The starting design was an antibody Fv, a paired heavy and light variable domain, modelled against the plasmid stabilization protein ParE from Hyphomicrobiales. All structures and binding outcomes here were computer predictions, not measurements.

Target sequence: MTPRLTREAVADLSRLYIDGFETFGSRQADRYAEGLEATLGRIAAYPRMACERPEFDPPLRLHPYGSHLIVYLISEDEDVLVIRILNARQDWQAALS

Starting design: VH: QVQLQQSGAELVRPGTSVKISCKASGYDSDDYNMGWVKQRPGHGLEWIGDIQMDTGKKNYNEKFKGKATLTADTSSSTAYMQLSSLTSEDSAVYFCATDKFDIEYWGQGTTLTVSS VL: DIQMTQSSSSFSVSLGDRTTITCKASEDISGILAWFQQKPGNAPRLLISGADFLQTGVPSRFSGSGSGKDYTLSITSLQTEDVATYYCQQLNNYPATFGGGTKLEIK

Backbone model:
Amino acid sequence: MTPRLTREAVADLSRLYIDGFETFGSRQADRYAEGLEATLGRIAAYPRMACERPEFDPPLRLHPYGSHLIVYLISEDEDVLVIRILNARQDWQAALS
Amino acid sequence: QVQLQQSGAELVRPGTSVKISCKASGYDSDDYNMGWVKQRPGHGLEWIGDIQMDTGKKNYNEKFKGKATLTADTSSSTAYMQLSSLTSEDSAVYFCATDKFDIEYWGQGTTLTVSS
Amino acid sequence: DIQMTQSSSSFSVSLGDRTTITCKASEDISGILAWFQQKPGNAPRLLISGADFLQTGVPSRFSGSGSGKDYTLSITSLQTEDVATYYCQQLNNYPATFGGGTKLEIK
């Protein structure tokens, strides 16, 4: 089961894959992407495992995977919406403002 | 491969300013952050701030506001950190750092000595 | 600011032994934590991100764990090249603070 992604989150995935491909080649980039997809599945199954961050409006949840942060919220209909997938060591907070 | 080359060691007097550079190569675009870290013996590592290379947007550790000024020159892929009103407390090794995907790249460090 | 405390500033470990280095945050950092290794005269080297994700090129004898406020770096079968100072860093909120470091020595 895969959660819904915003257009920005889809673009983040594309950039993430390209960066991984350029750094390590397709095999390692594919492996990283597969692990990320598995983590998205776990978030969809257990969406409240990460605590809500009220300093954001709307409040967001952050779940680390590898060198990235999966930024998501739980919609009013209890579906998971992934807002962004950002490099944890870049200025990810600016991207959320 | 990303490489970060910092400017050389500095020996300066108290009350002066210094500008340390960090030249990046190996990025396809300027859409990345450059961070700066201070290391004094016995004080470990301190995050100073970072700058988004393409926009010039900055984040500072409040401890270093007024002390450090971060700038970027996109035409040369070079980040700069200016340290002002130098005291002996500013004597340290200063690093620039950034990352691409899951590899973090560090400059070689710039040793600053502030002596009277 | 989030304070990062590494309770031991140094300790000695025998070659081949398992050791752990601890890091405590002053508030929940949700696993948004990195571990660095630094040898004298060198820049820090990123070992682990996201509390438990081993960076490419880092030996598998290194591992990270923890959640909430409490995090550990483990080294199984300690080697001579592991003599270094180890720092944790949180990236949960600005400023991105480091622990004070733990120097690891061989007995």

Numbering runs sequentially along each chain. Binder residues are labelled heavy or light, and all others belong to the target.

Heavy Phe101 lay against a largely helical patch including target Leu16, Phe24 and Tyr32. Both chains gathered around the target loop from Asn87 to Asp91, where Arg89 formed a salt bridge with heavy Glu104 and a hydrogen bond with light Gln89.

## Heavy 103

Put simply, heavy Ile103Asp was predicted to make the binder stick far less tightly than the starting design. This CDR-H3 isoleucine had rested on target Thr23 and Phe24, and the variant had no reliable placement. Trading that nonpolar contact for a charge was probably more than the starting interface could absorb, and the swap was dropped.

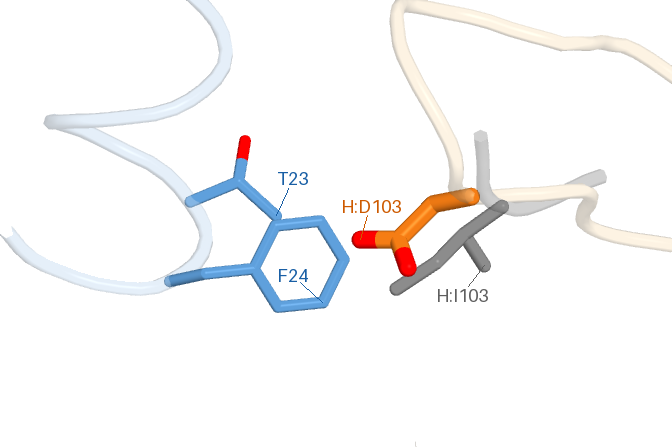
Heavy Ile103Asp beside target Thr23 and Phe24, with the old side chain gray, the new one orange and target residues blue. Only one of the repeated predictions is pictured each time, with dashes for its possible hydrogen bonds; only those that persist from model to model count as bonds in the text.

## Heavy 50 and 57, light 89

Carrying heavy Asp50Leu/Lys57Pro and light Gln89Gly, the modelled complex appeared far less stable than the starting design, which was retained. The swaps removed an acid near target Asp91, but also the lysine touching Ala94 and the glutamine bonded to Arg89. Proline and glycine may also have unsettled the loops, though no dependable structure emerged to assign blame.

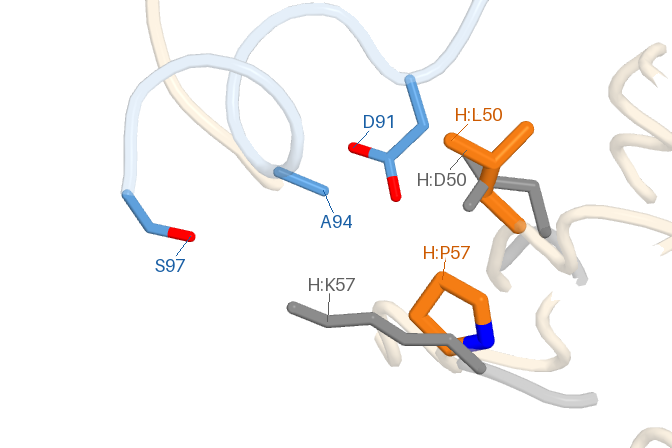
Heavy Lys57Pro/Asp50Leu laid onto the earlier pose, near target Asp91, Ala94 and Ser97.

## Heavy 99

Under heavy Asp99Ser, interaction with the target was predicted to be strongly favoured, making this the best design so far. The CDR-H3 aspartate had leaned on target Arg89. Serine kept the backbone hydrogen bond to Gln90 and added a bond to Asn87, suggesting that a small, neutral hydroxyl suited this spot better.

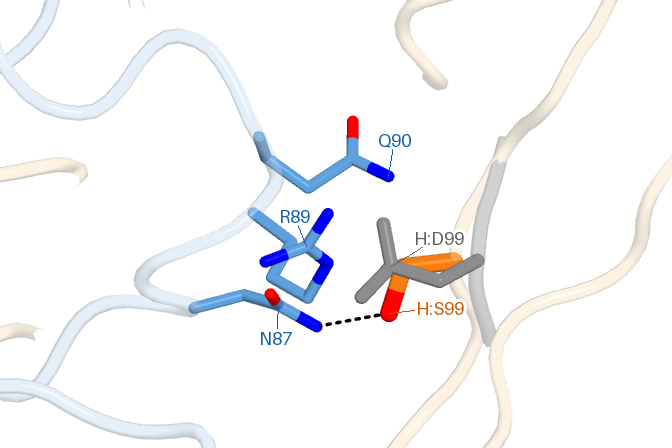
Heavy Asp99Ser with target Asn87, Arg89 and Gln90.

## Heavy 32, 99 and 105

Predicted affinity following heavy Tyr32Val/Ser99Val/Tyr105Ser turned out far lower, and the variant was discarded. Heavy Val99 pressed against target Arg89 and Gln90 but lost the bond to Asn87, while the tyrosines' glancing contacts with Gln90 and Thr23 vanished. Polar links to Gln90 and Asp91 also broke elsewhere. The missing serine hydroxyl was a plausible cause, but was not isolated.

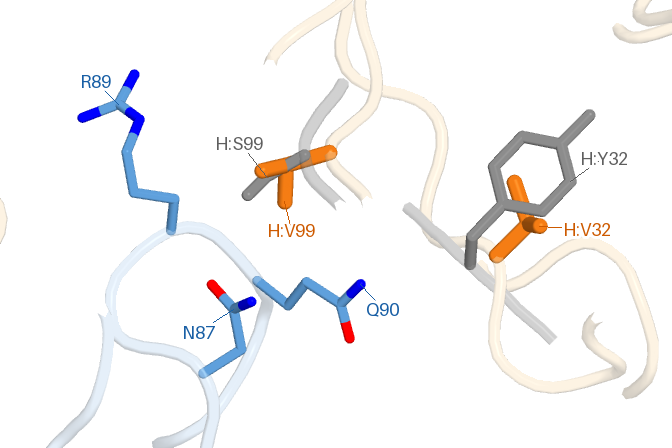
Heavy Ser99Val/Tyr32Val with target Asn87, Arg89 and Gln90.

## Light 31 and 91

Light Gly31Asp/Leu91Met left the binder's computed hold about as it was, and was not kept. Light 31 only grazed target Pro64 in either form. In CDR-L3, methionine preserved the packing against Arg89 and added a backbone hydrogen bond to Trp92. Losses elsewhere, including the salt bridge from heavy Lys57 to Asp91, may have offset the gains.

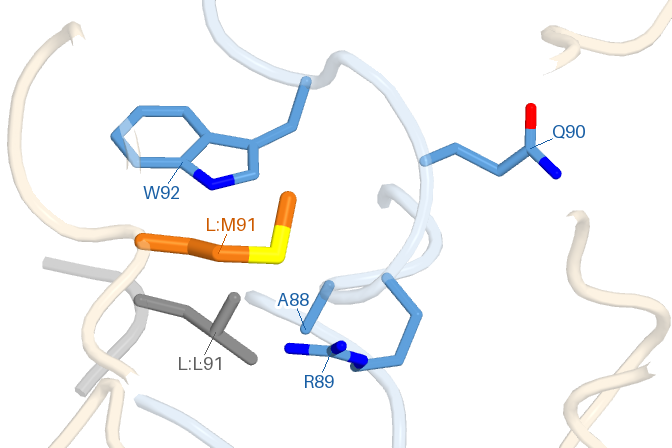
Light Leu91Met among target Ala88, Arg89, Gln90 and Trp92.

## Light 53 and 96

Light Phe53His/Ala96Phe was predicted to make the binder stick more tightly, and both swaps were carried forward. The CDR-L2 histidine stayed against target Tyr32 and Gly66 but let go of Tyr65, while light 96 made no lasting target contact before or after. These local contacts did not explain the gain. The effect may have been indirect, since heavy Asp102 gained a bond to the Ser67 backbone and heavy Asp50 no longer sat close to the like-charged Asp91.

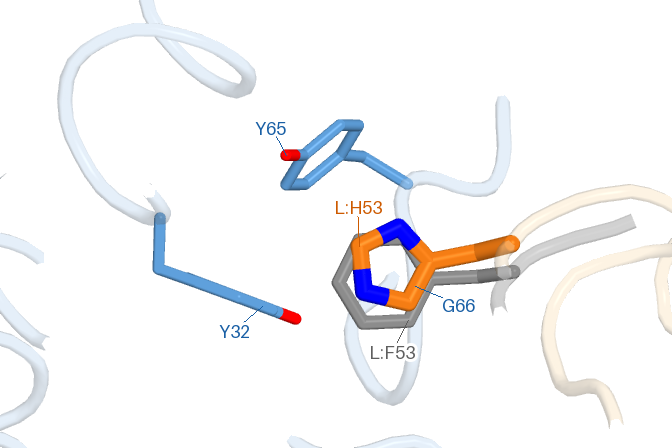
Light Phe53His with target Tyr32, Tyr65 and Gly66.

## Heavy 28 and 101, light 49

With heavy Asp28Ser/Phe101Asn and light Ser49Asn, the predicted complex appeared far less stable than the best design so far, and the swaps were rejected. No trustworthy binding arrangement remained. A small, polar asparagine probably could not replace heavy Phe101 across target Leu16, Asp19, Gly20, Phe24 and Tyr32. However, the variant also altered light Ser49, which had bonded to the Gly66 and Ser67 backbone, and removed an acid near Glu22.

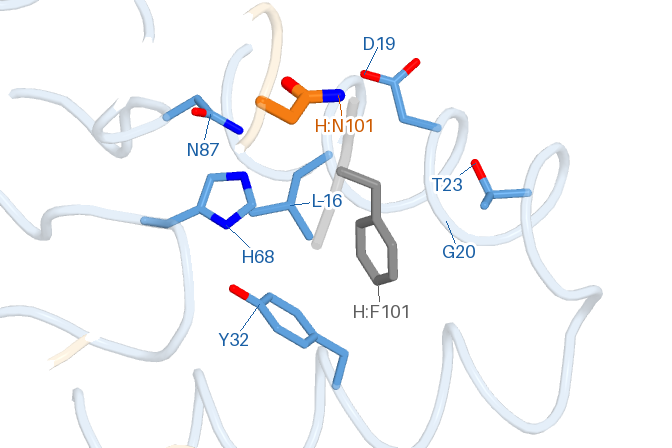
Heavy Phe101Asn laid onto the earlier pose, with target residues including Leu16, Asp19, Gly20 and Tyr32.

## Heavy 57 and 103, light 94

Under heavy Lys57Arg/Ile103Asp and light Tyr94Arg, modelled binding was favoured, and this became the best design so far. In CDR-L3, tyrosine had offered target Asp91 a hydrogen bond. Arginine formed a salt bridge instead, and also bonded to Gln93 and the backbone of Arg89 and Gln90. Heavy Arg57 preserved the lysine's contacts with Asp91 and Ala94.

Heavy Asp103 still touched Phe24 but lost Thr23. This swap had been very costly alone in the starting design, so stronger contacts elsewhere presumably made it tolerable. Light Arg94 was the likeliest source of the gain, though it was not introduced separately.

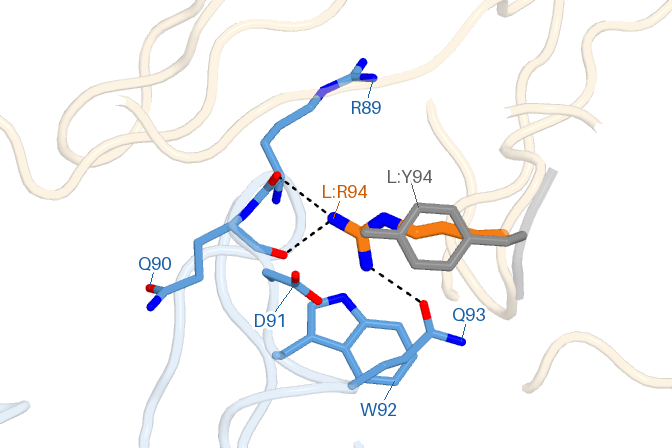
Light Tyr94Arg beside the target stretch from Arg89 to Gln93.

## Heavy 104, light 49

Computed affinity following heavy Glu104Ser and light Ser49Arg turned out far lower, so neither was kept. The variant could not be placed with confidence. The first swap removed the acid paired with target Arg89, and the second put a long side chain where a framework serine had fitted against Gly66 and Ser67. Lost charge pairing, crowding or both could have been responsible.

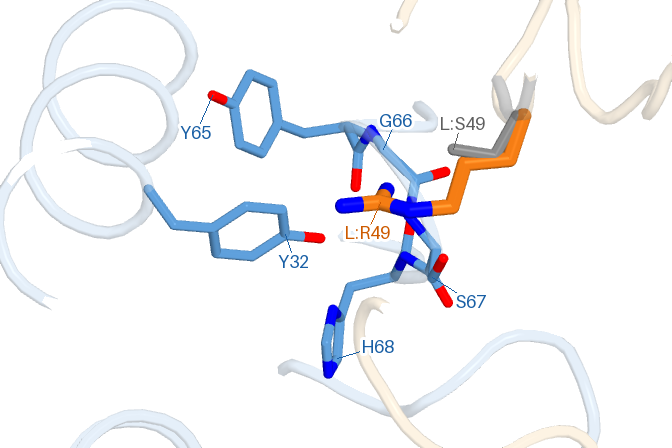
Light Ser49Arg laid onto the earlier pose, near target Tyr32 and Tyr65 through His68.

## Heavy 102

Heavy Asp102Asn left the predicted hold essentially as it was, and aspartate stayed. Both side chains lay against target Tyr32 and hydrogen-bonded to Ser67, including its backbone. Shape and hydrogen bonding therefore seemed to matter more than charge at this CDR-H3 position.

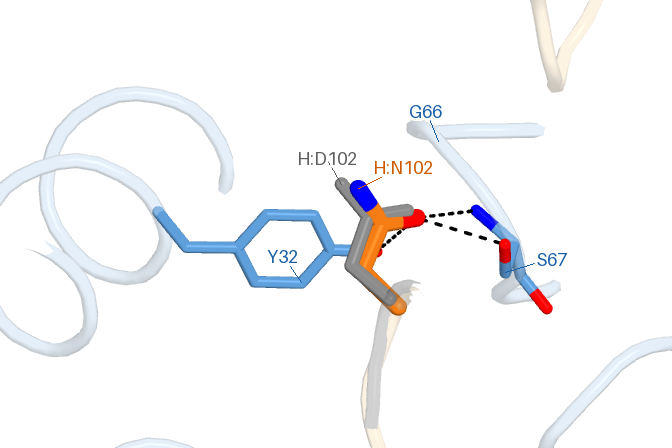
Heavy Asp102Asn with target Tyr32, Gly66 and Ser67.

## Light 92

With light Asn92Ser, the binder was expected to stick much as before, and the swap was not adopted. Serine reproduced the CDR-L3 asparagine's hydrogen bonds to target Arg53, so either small polar residue seemed adequate. Elsewhere, the light chain gained contacts with Ala50 and Cys51, while heavy Lys100 lost Asp19 and Glu22.

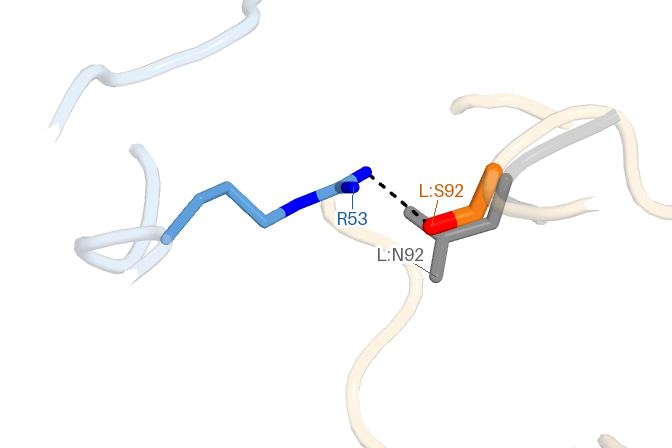
Light Asn92Ser beside target Arg53.

## Heavy 31, light 94

Carrying heavy Asp31Trp and light Arg94Glu, the modelled complex appeared far less stable, and the variant was set aside. Tryptophan in CDR-H1 touched target Arg15 but gave up the salt bridge to it. Glutamate replaced the bonding network of light Arg94 with a negative charge beside Asp91, and heavy Arg57 lost its bridge there too. Both swaps undid charge pairing, which probably explained the drop.

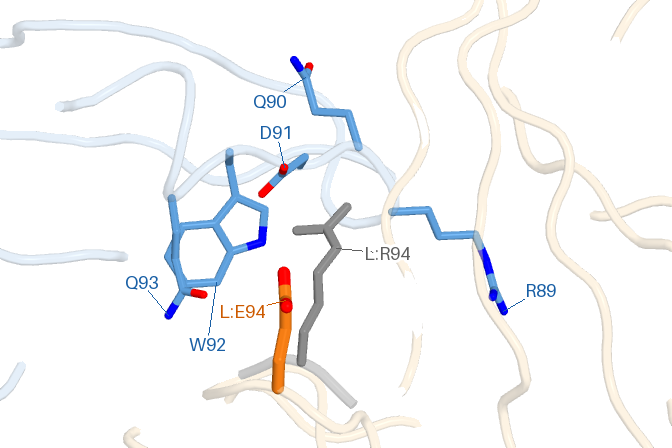
Light Arg94Glu beside the target stretch from Arg89 to Gln93.

## Heavy 28 and 105, light 31

Under heavy Asp28Asn/Tyr105Ser and light Gly31Asn, the predicted interaction was essentially unaffected, and the best design so far stood. Heavy Asn28 turned a like-charge encounter with target Glu22 into a hydrogen bond, with no net benefit in this combination. Heavy 105 lost a faint contact with Thr23, and light 31 still just brushed Pro64, suggesting that these positions were peripheral.

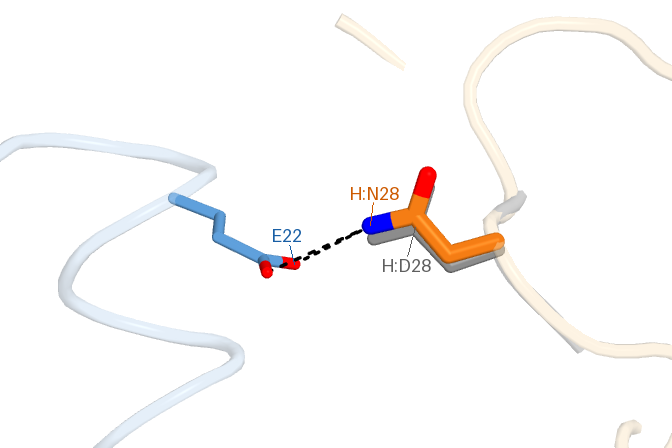
Heavy Asp28Asn beside target Glu22.

## Heavy 100, light 93

Predicted affinity following heavy Lys100Asn and light Asn93Thr turned out lower, and the pair was dropped. The CDR-H3 lysine had lain against target Asp19 and formed a salt bridge with Glu22, whereas asparagine bonded only to Thr23. Light Thr93 lost the hydrogen bond to Gln93 and scarcely reached Arg53. Either loss could have contributed.

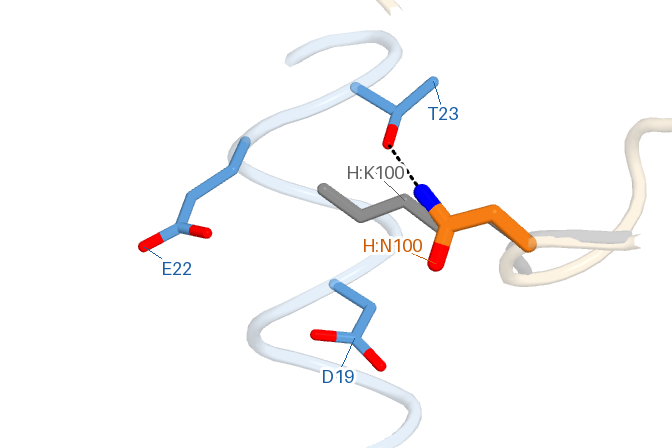
Heavy Lys100Asn with target Asp19, Glu22 and Thr23.

## Heavy 103 revisited

Heavy Asp103Glu left the computed hold about as it was, so aspartate remained. The longer acid only skimmed target Phe24 and Ser67, where aspartate had rested on Phe24. By this stage, close packing here seemed to contribute little.

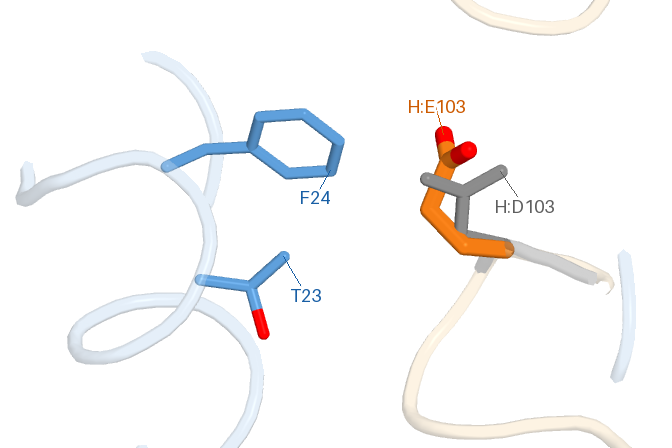
Heavy Asp103Glu with target Thr23 and Phe24.

## The resulting design and the target's preferences

The best design overall combined heavy Lys57Arg/Asp99Ser/Ile103Asp with light Phe53His/Tyr94Arg/Ala96Phe. It was predicted to bind far better than the start, through a confidently modelled interface.

Final design: VH: QVQLQQSGAELVRPGTSVKISCKASGYDSDDYNMGWVKQRPGHGLEWIGDIQMDTGRKNYNEKFKGKATLTADTSSSTAYMQLSSLTSEDSAVYFCATSKFDDEYWGQGTTLTVSS VL: DIQMTQSSSSFSVSLGDRTTITCKASEDISGILAWFQQKPGNAPRLLISGADHLQTGVPSRFSGSGSGKDYTLSITSLQTEDVATYYCQQLNNRPFTFGGGTKLEIK

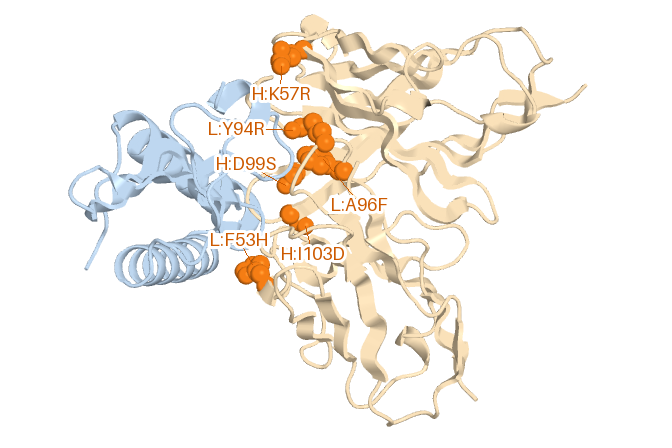
The whole final complex, with the target pale blue, the binder pale orange and side chains that differ from the start as orange spheres.

The predictions favoured a binder that met the target's Asn87 to Asp91 loop with well-placed polar groups. The clearest evidence was for a small hydroxyl at heavy 99, bonded to Asn87. Combined swaps pointed to positive side chains at light 94 and heavy 57 for Asp91, and to an acid at heavy 104 and glutamine at light 89 for Arg89.

On the helical patch, the favoured designs kept an aromatic ring at heavy 101, lysine at heavy 100 for Glu22 and an acid at heavy 31 for Arg15. Near Gly66 they kept a small serine at light 49, and light His53 helped when introduced with light Phe96. Heavy 102 and light 92 accepted similar polar residues, while an acid at heavy 103 was tolerated only alongside other changes.

The predictions argued against an acid at light 94, bulk at light 49, a small polar residue at heavy 101 and the loss of established salt bridges, although each of these warnings came from variants with several swaps.